The target is 2-amino-4-hydroxy-6-hydroxymethyldihydropteridine pyrophosphokinase from Zetaproteobacteria.

Target sequence: MKQVLIGMGSNIDAEMHLTKAAIAVRACFGEVVFSSVYQSPAIGMDGDDFLNACCLFDSDLTGEMLTSKLKMLEDAQGRDRSKGSWKPRTLDLDMLMYDGCVIDDELYRYAHACVPASEIVDIKMPDDCLGVVEKLELRL

Starting minibinder sequence: NSSSEEEEEDIDYIIKLFEKKSEDASNREELEEVAIEVVRLAKKKGMDSDEAIEVVFYLYDEFIENQ

Backbone model:
Amino acid sequence: MKQVLIGMGSNIDAEMHLTKAAIAVRACFGEVVFSSVYQSPAIGMDGDDFLNACCLFDSDLTGEMLTSKLKMLEDAQGRDRSKGSWKPRTLDLDMLMYDGCVIDDELYRYAHACVPASEIVDIKMPDDCLGVVEKLELRL
Amino acid sequence: NSSSEEEEEDIDYIIKLFEKKSEDASNREELEEVAIEVVRLAKKKGMDSDEAIEVVFYLYDEFIENQ
């Protein structure tokens, strides 16, 4: 089994979409460890602050199979059938680590990634992560 | 086609199971556990996990919206 770290984010109905993502991830991947949920200020006109978290699990799936599965989970939560069009950005699921190796440097670049990740994997915190985050009481 | 009829039976199974199990859910955490369990049971019955998740999310959303 291979260690996988996923970054999770949403800025539209973010508590609901992160909660549903956690449901799906647990249902699909079994034992999953979640970080705290963190908030960063919204910049712009379209609503809520960004909420971010990370999750960690072991999987026998290949990186390609995991990427495909994550896209399907994003699609399941981005559909608004009542309006007849897609609403992308309701949920982002990004693979940050695969097989114990960092595969996306976002993990070290942004506070919304490195701060939640540091709760559940042993990483060296960068001195100058971009952005600010605040821990929320919401538990995934 | 036979795929359409099988899909209707799978959806009905999920609806009945979700409604039964959610009767005892008194908070969000318990409802989340119901959702997880229903998806897992649907998978055991042979339903595709992505399809099961989509149906469960529809029911979850309706439950939240109708409170």

All structures and binding effects here are model predictions, and experiments might show something different.

## Round 1: Ser49Glu

The predicted binding call for Ser49Glu is a large gain. Ser49, on the binder's third helix, hydrogen-bonds to target Lys69. Glutamate forms a salt bridge with that lysine and also reaches target Cys28, so both its charge and its length probably help. This design becomes the reference, against which the next edit is judged.

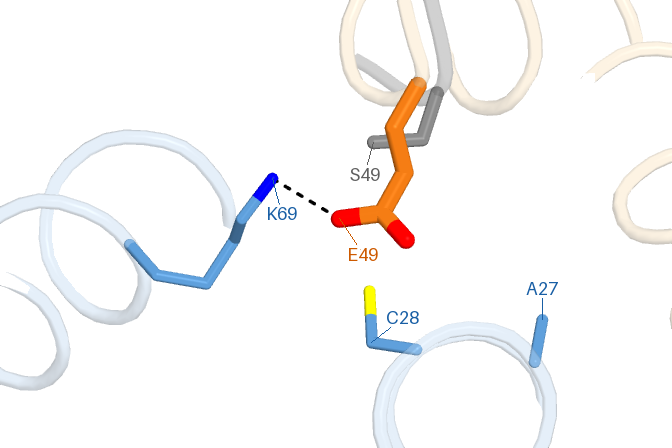
Ser49Glu, with the old side chain in gray, the new one in orange, and target Ala27, Cys28 and Lys69 in blue. In every panel, a dashed line is a polar contact in that particular model; some don't hold up in repeat predictions, and the text doesn't count them.

## Round 2: Ile36Val

The modeled complex suggests that Ile36Val tightens binding relative to the reference. On the binder's second helix, Ile36 lies against target Ile23, Arg26 and Ala27. Valine keeps Ile23 and Arg26 but loses Ala27, while binder Arg40 gains a hydrogen bond to the backbone of target Gly30. The smaller side chain may let the helix settle more comfortably. The edit joins the reference.

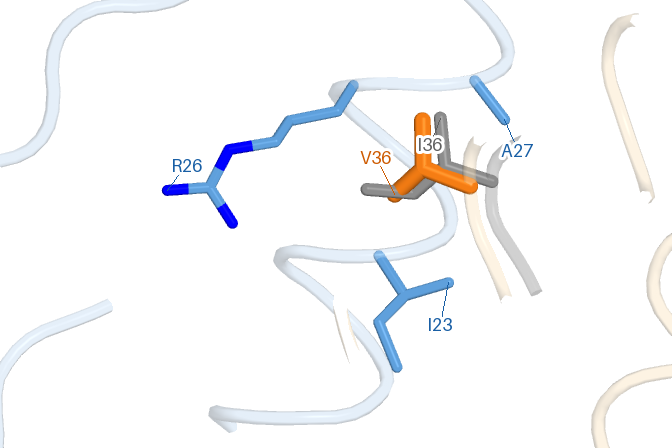
Ile36Val beside target Ile23, Arg26 and Ala27.

## Round 3: Glu9Ile

With Glu9Ile in the binder, predicted affinity holds. Position 9 is on the first helix, and neither side chain makes lasting contact with the target, so the added hydrophobic surface has no partner there. The reference stands.

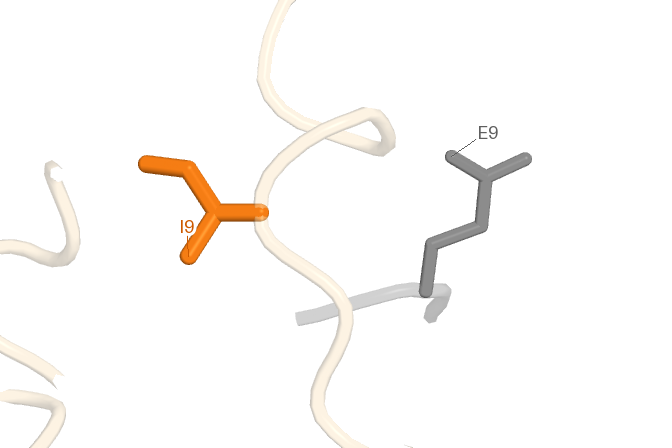
Glu9Ile, with the old binder laid onto the new pose and no target residue close enough to draw.

## Round 4: Asp24Lys and Phe57Leu

The computed call for Asp24Lys with Phe57Leu is essentially no change. Binder position 24, on the first helix, stays clear of the target with either charge. On the third helix, Phe57 touches target Lys20, Ala24 and Gln77, whereas leucine touches Lys20 and Ile23. Binder Asp61 adds nonpolar contact with Lys20, and binder Arg40 loses its bond to target Gly30. These shifts may roughly cancel. Neither edit is kept.

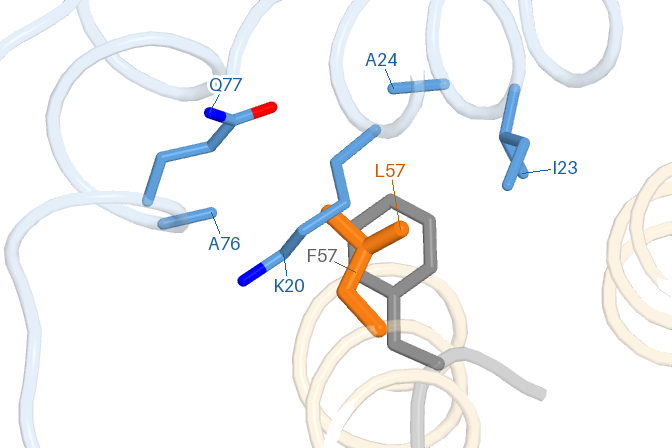
Phe57Leu among target Lys20, Ile23, Ala24, Ala76 and Gln77.

## Round 5: Tyr60Phe

The model suggests that Tyr60Phe leaves binding about where it was. Tyr60, on the binder's third helix, rests against target Lys20 and Ile23. Phenylalanine keeps Ile23 and trades Lys20 for Met16, so the hydroxyl appears dispensable. The reference retains tyrosine.

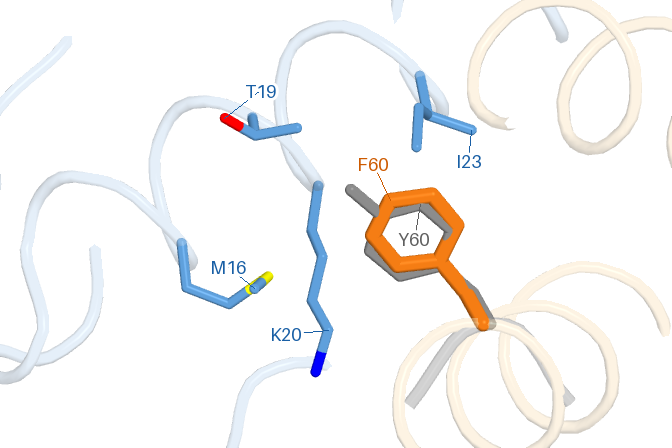
Tyr60Phe near target Met16, Thr19, Lys20 and Ile23.

## Round 6: Arg40Phe

When Arg40Phe enters the binder, predicted affinity falls sharply. From the second helix, Arg40 hydrogen-bonds to the backbone of target Arg26 and Gly30, where a helix gives way to a loop. Such sites often expose carbonyl oxygens that suit arginine's donor groups. Phenylalanine cannot donate these bonds and finds no stable contact in exchange, which likely explains the loss. Arg40 stays.

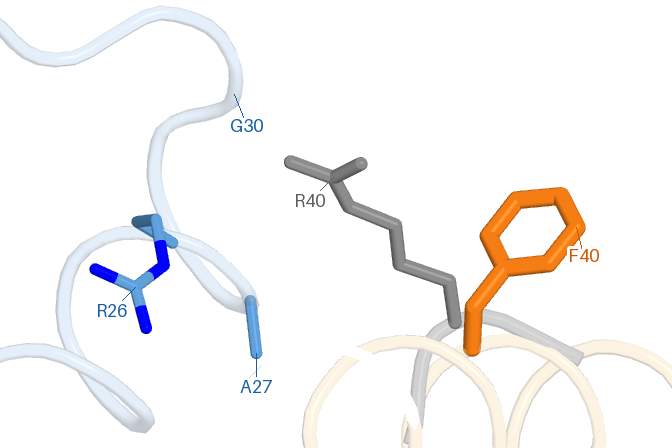
Arg40Phe beside target Arg26, Ala27 and Gly30.

## Round 7: Ile64Val

The predicted call for Ile64Val is no real change. Position 64 sits near the end of the binder's third helix, and neither residue engages the target, so the missing carbon costs no contact. The edit is set aside.

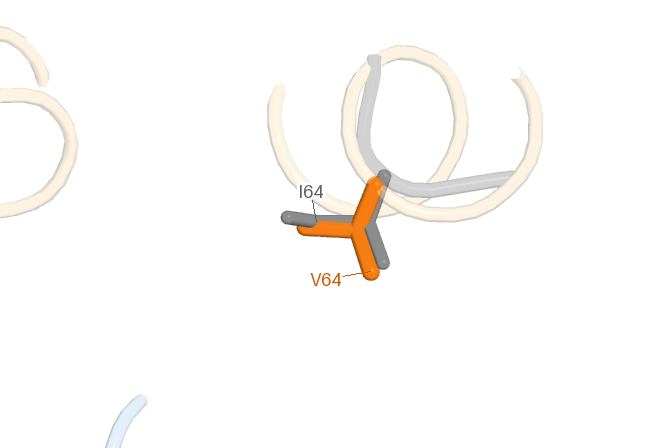
Ile64Val, with no target residue near enough to be shown.

## Round 8: Ala35Tyr and Asp61Ala

Modeling suggests that Ala35Tyr with Asp61Ala loosens binding greatly. In the reference, Ala35 on the binder's second helix meets target Ile23, and Asp61 on the third forms a salt bridge with target Lys20. The variant cannot be placed reliably on the target, so its contacts are unknown. Tyrosine may crowd a space sized for a methyl group, and alanine cannot pair with a charge, but the effects cannot be separated. Both edits are dropped.

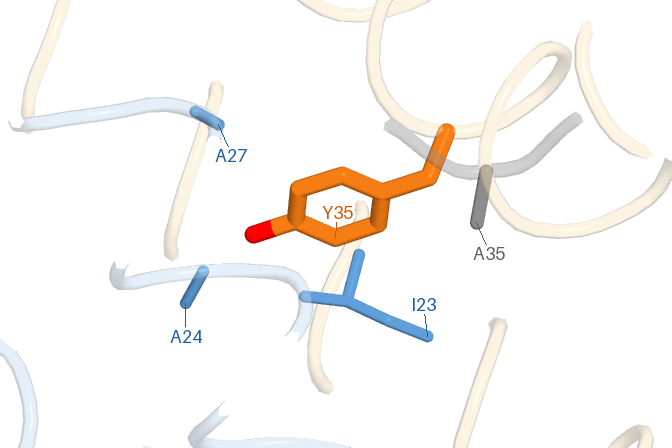
Ala35Tyr with target Ile23, Ala24 and Ala27.

## Round 9: Leu41Glu

With Leu41Glu in place, computed affinity stays level. Neither residue at this second-helix position makes persistent contact with the target. Neighboring Arg40 again loses its bond to target Gly30, which suggests that this particular bond is not essential. The reference is unchanged.

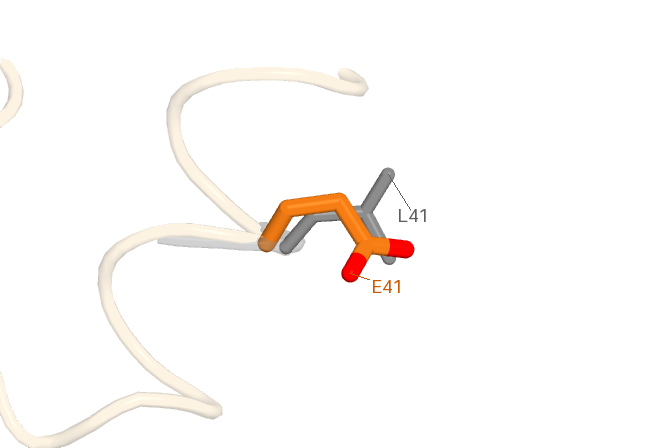
Leu41Glu, with no target residue within drawing range.

## Round 10: Phe57Leu

The modeled call for Phe57Leu alone is no appreciable change. As in round 4, leucine gives up target Ala24 and Gln77, keeps Lys20 and picks up Ile23, with the same shifts at binder Asp61 and Arg40. An aliphatic side chain seems able to stand in for the ring, and Asp24Lys apparently contributed little earlier. Phe57 remains.

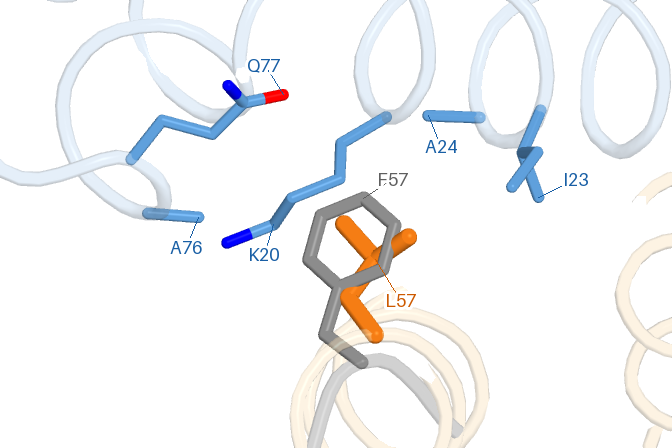
Phe57Leu with target Lys20, Ile23, Ala24, Ala76 and Gln77.

## Round 11: Lys43Arg and Ile53Val

The predicted complex suggests that Lys43Arg with Ile53Val weakens binding substantially. On the binder's second helix, arginine preserves the hydrogen bond from Lys43 to the backbone of target Ala27. On the third, Ile53 sits against target Ala24, while valine only grazes Ala24, Cys28, Leu73 and Ala76.

Binder Asp50 also loses its salt bridge to target Lys69. New contacts, from binder Arg28 to the backbone of target Arg139 and from binder Arg40 to target Ala27, do not compensate. An underfilled hydrophobic patch is a plausible cause, although neither edit is tested alone. Neither is adopted.

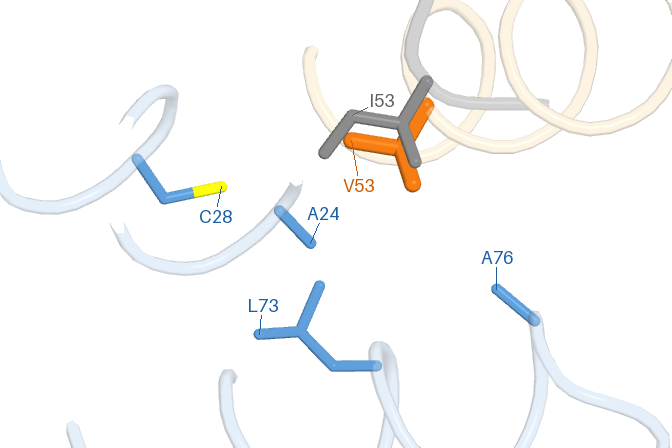
Ile53Val facing target Ala24, Cys28, Leu73 and Ala76.

## Round 12: Glu32Lys

When the binder takes Glu32Lys, predicted affinity is essentially unaltered. Both residues lie against target Thr19 and Ile23 from the second helix, and lysine adds a hydrogen bond to the backbone of target Arg139 without evident benefit. Tolerance of the reversed charge suggests that this contact relies on the side chain's carbon stem. Glu32 is retained.

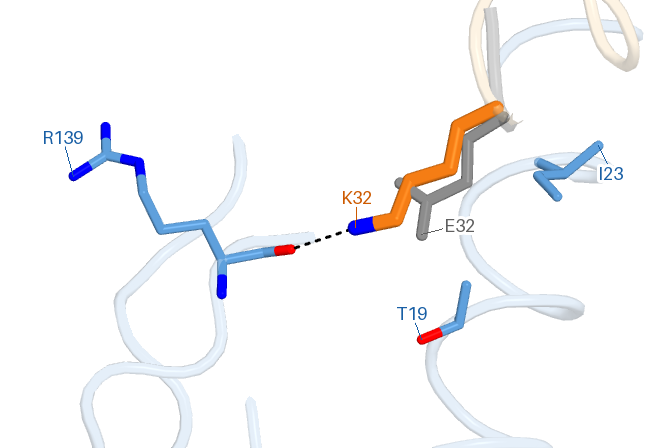
Glu32Lys near target Thr19, Ile23 and Arg139.

## Round 13: Phe57Tyr

The computed call for Phe57Tyr is a large loss. Tyrosine keeps the phenylalanine's contacts with target Lys20, Ala24 and Gln77, adds Ala76, and hydrogen-bonds to Gln77 and the Lys20 backbone. Binder Asp61 and Arg40 shift just as they do with the tolerated leucine, so the contacts alone do not explain the result. Burying a hydroxyl here may cost more, in shed water or strain, than its bonds repay. The reference keeps Phe57.

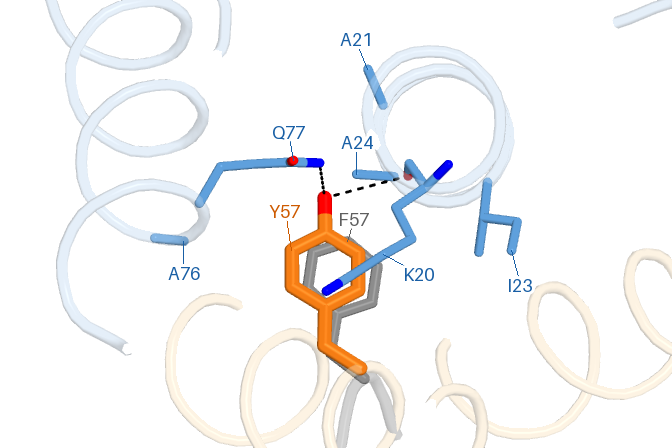
Phe57Tyr amid target Lys20, Ala21, Ile23, Ala24, Ala76 and Gln77.

## Round 14: Glu32Gln and Tyr60His

The model suggests that Glu32Gln with Tyr60His loosens binding markedly. Glutamine keeps the glutamate's contacts with target Thr19 and Ile23, while histidine keeps target Ile23 but loses Lys20. Phenylalanine also lost Lys20, without penalty, so the smaller, more polar ring of histidine is a likelier cause than that missing contact. The paired edits leave this unproven, and both are discarded.

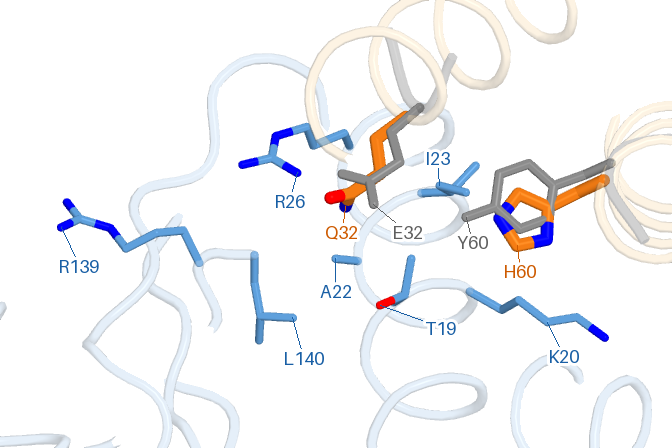
Glu32Gln and Tyr60His with target Thr19, Lys20, Ile23, Arg26 and Arg139.

## Round 15: Glu49Arg and Phe57His

With Glu49Arg and Phe57His in the binder, predicted affinity drops steeply. No trustworthy bound arrangement emerges, so only the old contacts offer guidance. Arginine would bring a positive charge to where Glu49 meets target Cys28 and pairs with Lys69. Histidine would put a polar ring where Phe57 meets target Lys20, Ala24 and Gln77. Either could be responsible, and the reference takes neither.

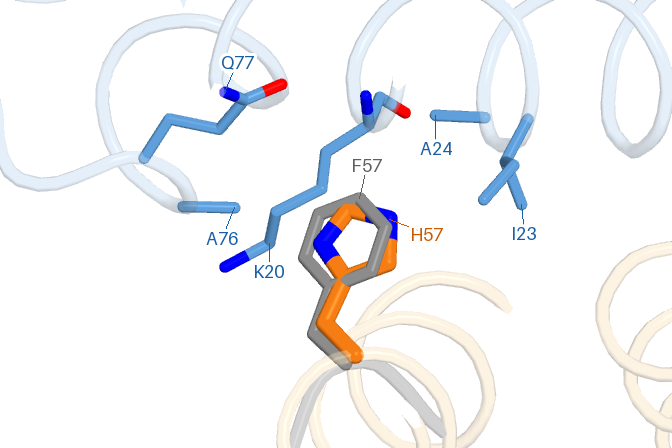
Phe57His, with the variant laid onto the earlier design's pose, near target Lys20, Ile23, Ala24, Ala76 and Gln77.

## Round 16: Val39Ile and Asp50Ala

The predicted call for Val39Ile with Asp50Ala is a gain. On the binder's second helix, isoleucine keeps the valine's contact with target Ala27. On the third, alanine gives up the Asp50 salt bridge to target Lys69 but still touches Met72. Binder Glu49 and Ile53 now also reach Met72, and binder Arg40 leans against Ala27. Closer nonpolar packing may outweigh the lost bridge, especially as Glu49 still pairs with Lys69. Neither edit can be credited alone, and both are carried forward.

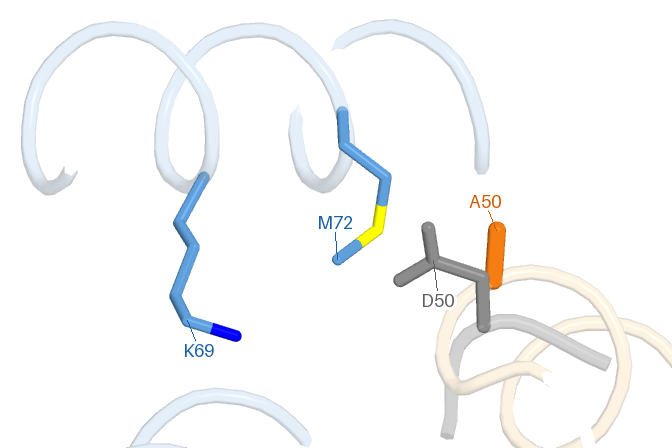
Asp50Ala beside target Lys69 and Met72.

## What the target wants

The best design combines Ser49Glu, Ile36Val, Val39Ile and Asp50Ala. It is predicted to bind far better than the starting design, with a confidently modeled interface.

Final sequence: NSSSEEEEEDIDYIIKLFEKKSEDASNREELEEVAVEVIRLAKKKGMDEAEAIEVVFYLYDEFIENQ

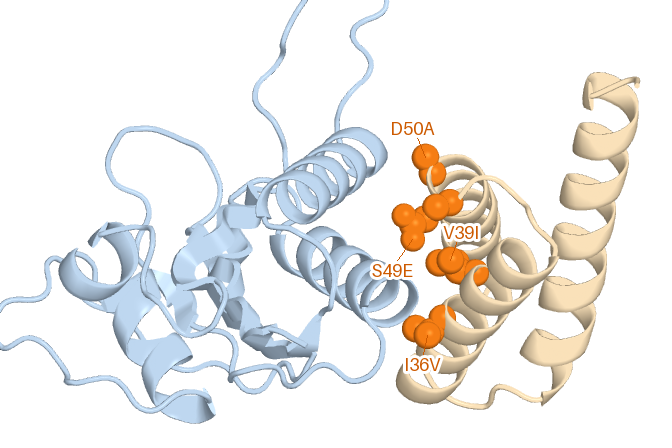
The final complex, with the target in pale blue, the binder in pale orange, and side chains that differ from the start as orange spheres.

The predictions favor a closely fitted nonpolar face built from the binder's second and third helices. Ala35, Val36 and Ile39 cover target Ile23 and Ala27, while Ala50 and Ile53 meet target Met72, with Ile53 also on target Ala24. Around target Lys20 and Ile23, binder position 57 accepts phenylalanine or leucine, and position 60 tyrosine or phenylalanine. Position 32 takes a long side chain of either charge.

Around this face, the predictions favor glutamate at binder position 49 for target Lys69, and arginine at 40 for the target backbone near Arg26. The binder also retains Lys43, bonded to the backbone of target Ala27, and Asp61, paired with target Lys20, though neither is tested alone.

The clearest things to avoid are phenylalanine at 40 and tyrosine at 57. Paired edits cast less certain doubt on bulk at 35, a shorter side chain at 53, histidine at 57 or 60, a positive charge at 49, and removal of the acid at 61. The edits tried away from the interface, at binder positions 9, 24, 41 and 64, offer no predicted benefit.